Client: The target is a DUF7668 domain-containing protein from Pseudoalteromonas: MVTKDEQKELPIPVEWRQTLHAVVKCLVKNDHYSIGKTPLVSKLPEATSIQINSYIEDYGEELISLPEDAWGSSVYVWQRGYWDVLVDLWTRNEGHSDLVLSVRVYEEQESYRFEVQMVCVF

The starting antibody Fv, with heavy (HC) and light (LC) chains each numbered sequentially, is: VH: EVQLVQSGAEVKKPGSSVKVSCKASGYTFSGSTISWVRQAPGQGLEWMGVIVPLYGLANYAQKFQGRVTITADESTSTAYMELSSLRSEDTAVYYCARREDDPRKYLDYWGQGTLVTVSS VL: NFMLTQPHSVSESPGKTVTISCTRSSGGSDIRNVQWYQQRPGSAPTTVIYEDSKRPSGVPDRFSGSIDSSSNSASLTISGLKTEDEADYYCQSYDKSKQSLVFGGGTKLTVL

The two are predicted to dock like this:
Amino acid sequence: MVTKDEQKELPIPVEWRQTLHAVVKCLVKNDHYSIGKTPLVSKLPEATSIQINSYIEDYGEELISLPEDAWGSSVYVWQRGYWDVLVDLWTRNEGHSDLVLSVRVYEEQESYRFEVQMVCVF
Amino acid sequence: EVQLVQSGAEVKKPGSSVKVSCKASGYTFSGSTISWVRQAPGQGLEWMGVIVPLYGLANYAQKFQGRVTITADESTSTAYMELSSLRSEDTAVYYCARREDDPRKYLDYWGQGTLVTVSS
Amino acid sequence: NFMLTQPHSVSESPGKTVTISCTRSSGGSDIRNVQWYQQRPGSAPTTVIYEDSKRPSGVPDRFSGSIDSSSNSASLTISGLKTEDEADYYCQSYDKSKQSLVFGGGTKLTVL
């Protein structure tokens, strides 16, 4: 099981990385519909999909699939009922970009449910 | 018209805490971020941290980690900055500033500033 | 965080041109995505340049911004100086490793 400590930002658990990588791959392909077809991942609401797409377009760089180095900077933190998961996104020309993917992860019946929230820059 | 209206000036003793409010209007509060920036007398601008109101996600400058707490109340469209363990060097004007829902990270609207004076 | 270094003060006569530099500390990534803020005495800052060289609506075209990659610096240029331009000017960039904003130390512009 992953850590439930509200005061610690920790590296993304290895068991979540395949799911998060698959979600980001859908973003790279601009195929937000397929996010909900990813195992353990909730369907992306249309309004969220439009906002994410517009935000990445305004950023003006091309997303790429997550390299292994993405896990060295990405973190999760417990929020009393779910985990906030912050995945640093990468772009072709920048490598490590300013963009962060926010995902909520819920524990459900000894498994997890991933809910994409937004893309942002702090 | 976008407005950020801050709470009034405060005089505090060393070792105490201050909580400054920033009430937003004229835009969708959850769609933007709020940064807190301070300016000591005769000094430059110093970034303290940011909140993403939609999810209550905050990030703080390392200098203030452990002393600052930034929060947001979506129901009142208000952001708060609380700074604890105050010292005389915390005397400054404290600003809240909005970054529109745009990854370009510039602060397009600023509050009027709140003077916090820390004196023994 | 990296540092952004600005001259403490600059001065120039009305009608002339002034350039304010903003240099990112060595050993880090190249300077990029620079904003410039103007602050008049007793007032909150306002944006005059964003994304290195873009002007918000209402900012006169005599304000311009640029990047010089070879010196790892940004510049704010104000042509046709007016007395109303007398203010403090701050550059700002983003530190992605700390996910934080970084301000330069500020430059006091005097118009004599």

Consultant: Every structure and outcome we discuss is a computational prediction, not a measurement.

Client: The first candidate is LC Y94R. The tyrosine touches target D98, V121 and F122 and hydrogen-bonds to the F122 backbone. How does the mutation change affinity?

Consultant: It is predicted to lower it sharply. No reliable binding arrangement emerges. Arginine could complement acidic D98, but probably cannot replace the ring against the two hydrophobic residues. The start remains the running best.

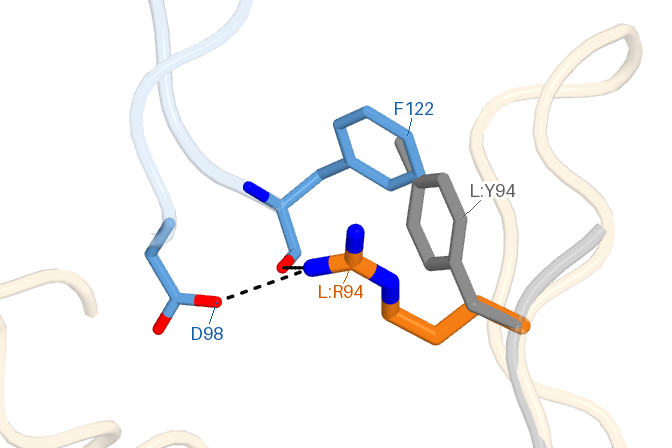
LC Y94R near target D98 and F122, with the old binder overlaid on the new pose, the old side chain gray, the new orange and target residues blue. In every panel, a dashed line is a polar contact in that particular model; the text counts only contacts that most of the models share.

Client: HC K105 forms a salt bridge with target D98 and touches V121. Is binding preserved, improved or reduced following HC K105Q?

Consultant: Greatly reduced in the prediction, leaving the antibody's placement uncertain. Neutral glutamine cannot form that salt bridge, which is the likely cost. Lysine stays.

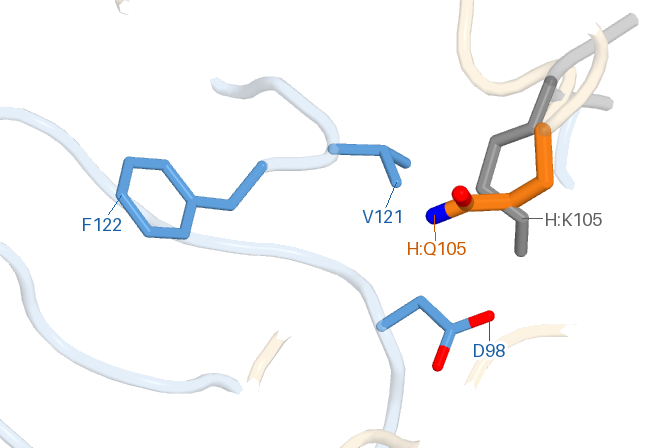
HC K105Q with target D98, V121 and F122.

Client: LC Q99 hydrogen-bonds to target D88 and rests against F122. Would you rate LC Q99V positive, negative or null for affinity?

Consultant: Strongly negative, as modelled, with no dependable complex. Valine is shorter and its side chain cannot hydrogen-bond, so it presumably gives up the link to D88.

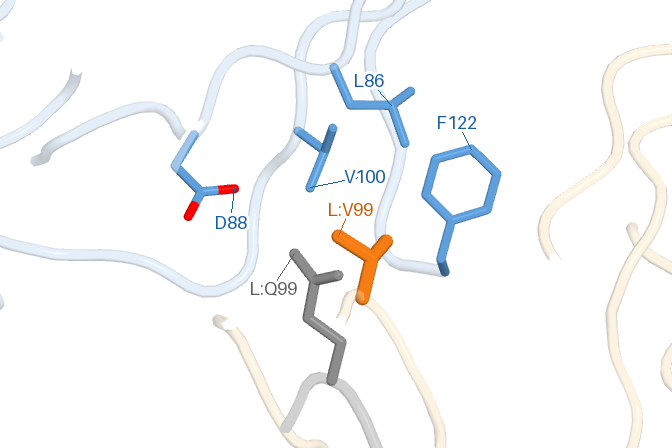
LC Q99V with target L86, D88, V100 and F122.

Client: HC A58, in CDR-H2, has no consistent target contact. What does HC A58T do to affinity?

Consultant: It is predicted to raise it, making this the running best. Threonine only grazes target F122, which hardly explains the gain. Its branched side chain may help settle the loop.

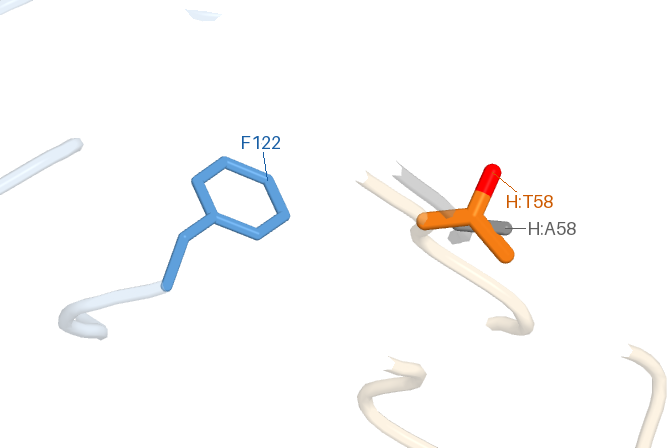
HC A58T beside target F122.

Client: Next door, HC N59 lies against target F122. How does binding fare after HC N59Y?

Consultant: Computed binding is much reduced, and the pose is unreliable. Tyrosine may simply be too large for the space beside F122, so asparagine stays.

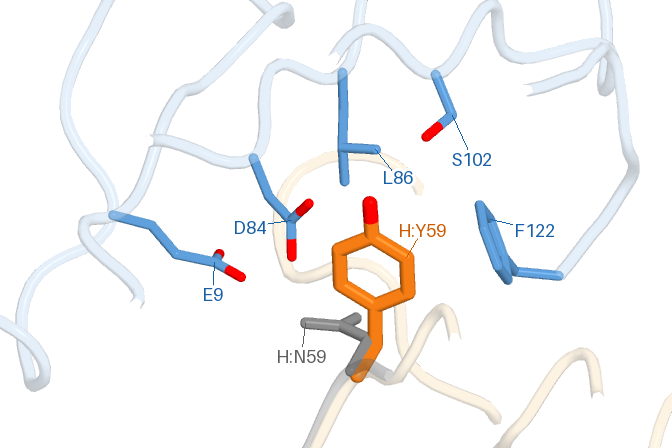
HC N59Y, overlaid, with target E9, D84, L86, S102 and F122.

Client: LC Y94F removes just the hydroxyl from the tyrosine that meets target D98, V121 and F122. Positive, negative or null?

Consultant: Strongly negative for predicted affinity, with no trustworthy placement. The ring alone seems insufficient, probably because the hydroxyl supplies the hydrogen bond to the F122 backbone.

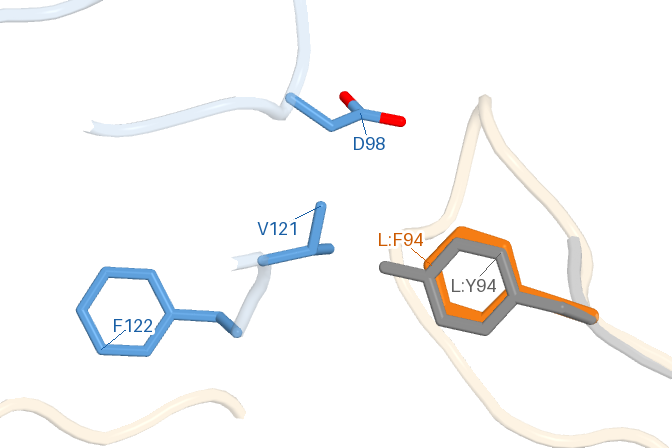
LC Y94F, overlaid, with target D98, V121 and F122.

Client: LC Y94I puts a branched hydrocarbon in place of that same tyrosine. How does affinity change?

Consultant: It is expected to fall steeply, and the complex is again uncertain. Isoleucine is hydrophobic like target V121 and F122, but lacks the reach and polar tip this site appears to need.

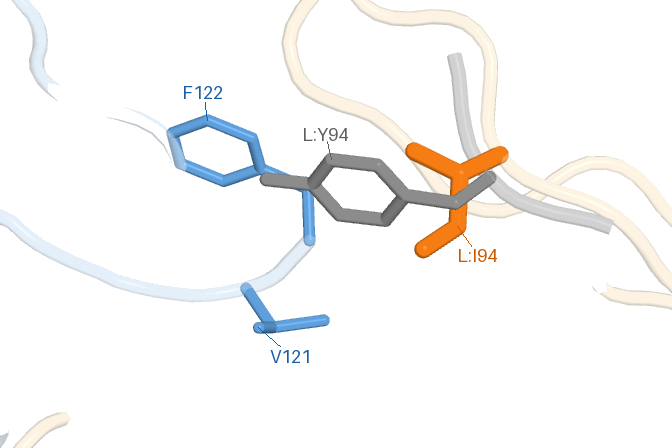
LC Y94I, overlaid, with target V121 and F122.

Client: And LC Y94D, replacing the ring beside target D98 with a short acid? Is binding preserved, improved or reduced?

Consultant: Heavily reduced, by prediction, without a credible pose. Aspartate likely leaves a gap and may repel D98. The running best still carries only HC A58T.

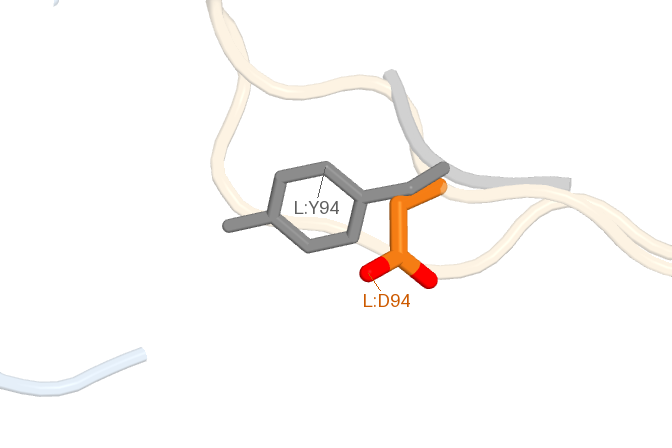
LC Y94D, overlaid, with no target residue close enough to draw.

Client: HC L57 contacts target D84 and F122. How do you rate HC L57F?

Consultant: Very negative for modelled affinity. No convincing complex forms, so the cause is uncertain, but a larger, rigid ring may crowd F122. Leucine stays.

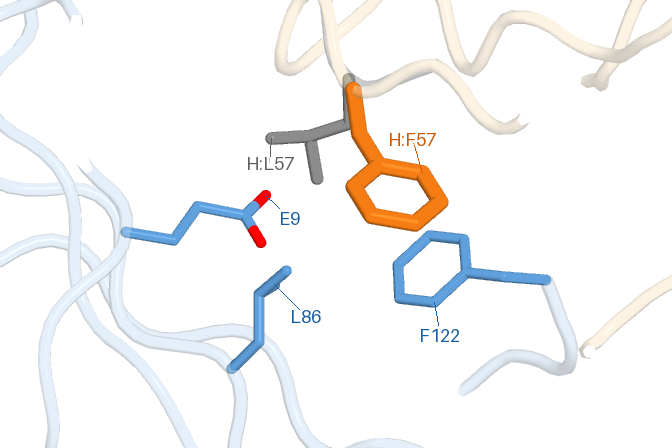
HC L57F, overlaid, with target E9, L86 and F122.

Client: HC G56, also in CDR-H2, makes no lasting contact with the target. How does HC G56D affect affinity?

Consultant: Predicted affinity rises, and the running best becomes HC G56D + HC A58T. Aspartate makes no lasting contact either, so contacts don't explain this. It might restrict a loop that glycine leaves flexible.

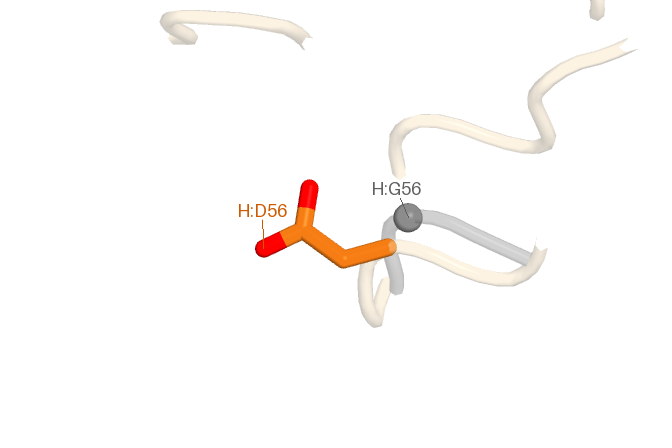
HC G56D, with no target residue near enough to show.

Client: HC V52 sits against target M118 and F122. Is binding preserved, improved or reduced with HC V52I?

Consultant: Improved, as computed, so the mutation joins the running best. Isoleucine keeps both contacts and also reaches target C120. Its extra carbon probably fills spare room in this hydrophobic patch while retaining valine's branching.

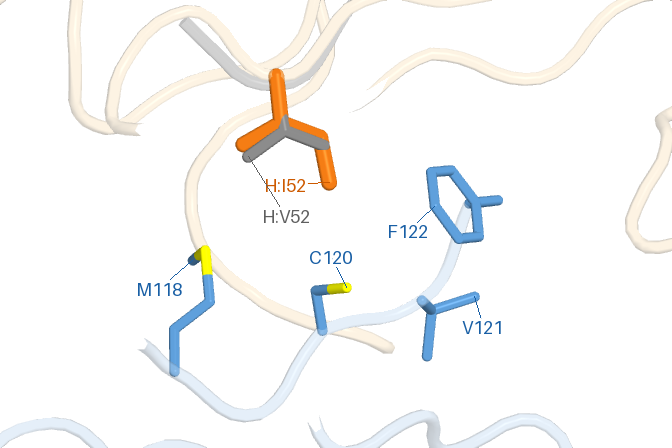
HC V52I with target M118, C120, V121 and F122.

Client: In that design, HC L54 touches target M118. Is HC L54I positive, negative or null?

Consultant: Null, most likely, with predicted affinity about the same. Isoleucine also touches M118, suggesting that either hydrophobic shape serves. The running best keeps leucine.

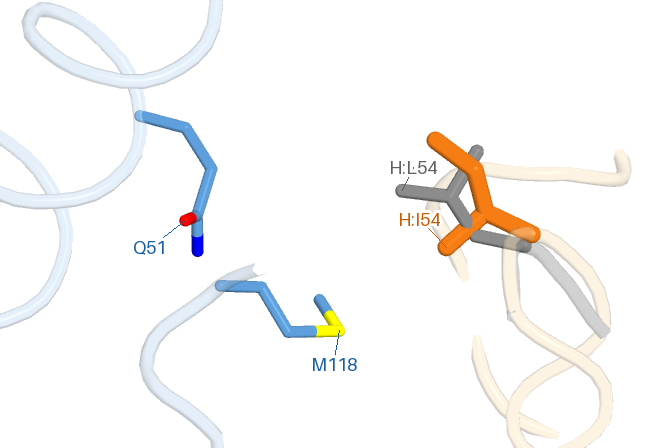
HC L54I with target Q51 and M118.

Client: LC Y94 still meets target D98, V121 and F122, with its hydrogen bond intact. How does LC Y94R change affinity on this background?

Consultant: It again lowers predicted affinity drastically, leaving no reliable pose. The CDR-H2 gains apparently cannot compensate for losing the tyrosine.

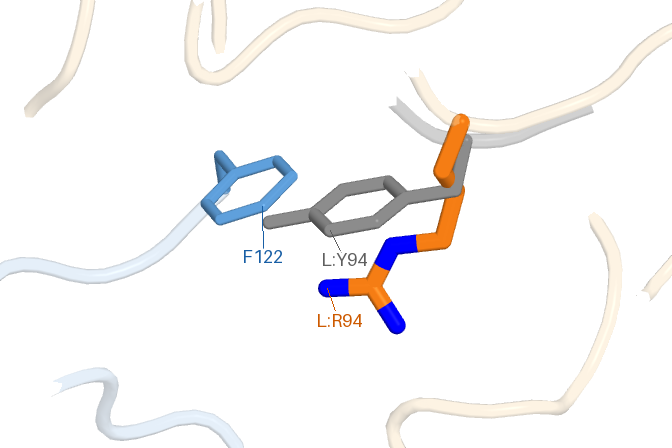
LC Y94R, overlaid, with target F122.

Client: HC D101, in CDR-H3, leans on target Y55. What becomes of binding after HC D101G?

Consultant: It is predicted to be far weaker. Glycine scarcely brushes that tyrosine. Elsewhere, HC Y55 gains a hydrogen bond to the target Q117 backbone, while HC L54 loses target M118. Removing the side chain probably sacrifices packing and loosens CDR-H3.

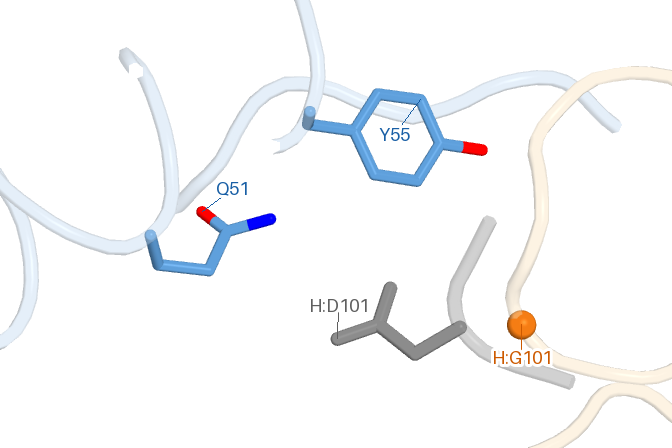
HC D101G with target Q51 and Y55.

Client: HC D101N swaps that aspartate against target Y55 for a similarly sized amide. How do you rate it?

Consultant: Negative for computed affinity, though less so than glycine. Asparagine retains the contact. HC Y55 again bonds to the target Q117 backbone and HC P103 reaches target V121, but HC L54 and L57 both lose target M118. Together, these two candidates suggest that both aspartate's bulk and its charge contribute, and it stays.

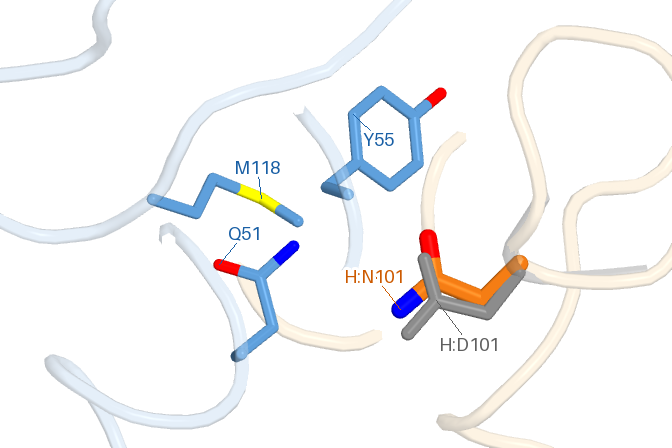
HC D101N with target Q51, Y55 and M118.

Client: Which design is best overall?

Consultant: HC V52I + HC G56D + HC A58T, which has a confidently modelled interface and is predicted to bind far better than the start: VH: EVQLVQSGAEVKKPGSSVKVSCKASGYTFSGSTISWVRQAPGQGLEWMGVIIPLYDLTNYAQKFQGRVTITADESTSTAYMELSSLRSEDTAVYYCARREDDPRKYLDYWGQGTLVTVSS VL: NFMLTQPHSVSESPGKTVTISCTRSSGGSDIRNVQWYQQRPGSAPTTVIYEDSKRPSGVPDRFSGSIDSSSNSASLTISGLKTEDEADYYCQSYDKSKQSLVFGGGTKLTVL

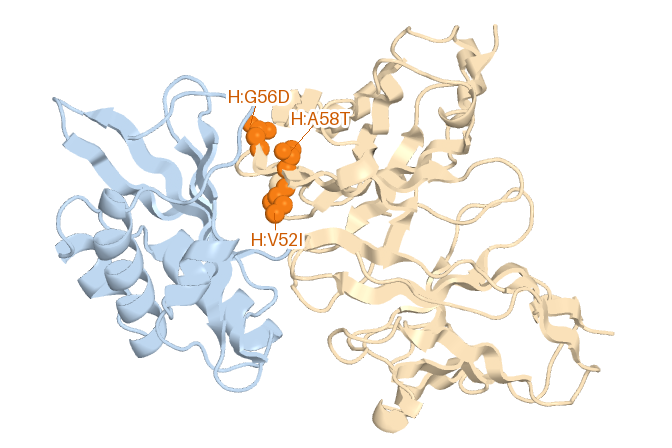
The whole final complex, with the target pale blue, the binder pale orange and side chains that differ from the start as orange spheres.

Client: So what does this target want from a binder?

Consultant: The predictions favor a close hydrophobic fit around target M118, C120, V121 and F122. That means isoleucine at HC 52, leucine at HC 57 and either at HC 54. They also favor aspartate at HC 56 and threonine at HC 58, perhaps for loop shape.

Around that patch, they favor specific polar partners: LC Y94, with both ring and hydroxyl, against target F122, LC Q99 bonding to target D88, and HC D101 against target Y55. Positive charge seems to suit target D98, which pairs with LC R32 and, in the starting design though not the final one, HC K105.

They disfavor bulky aromatics at HC 57 and 59, any of the replacements tried for LC Y94, valine at LC 99, and removing the charge at HC 101 or 105.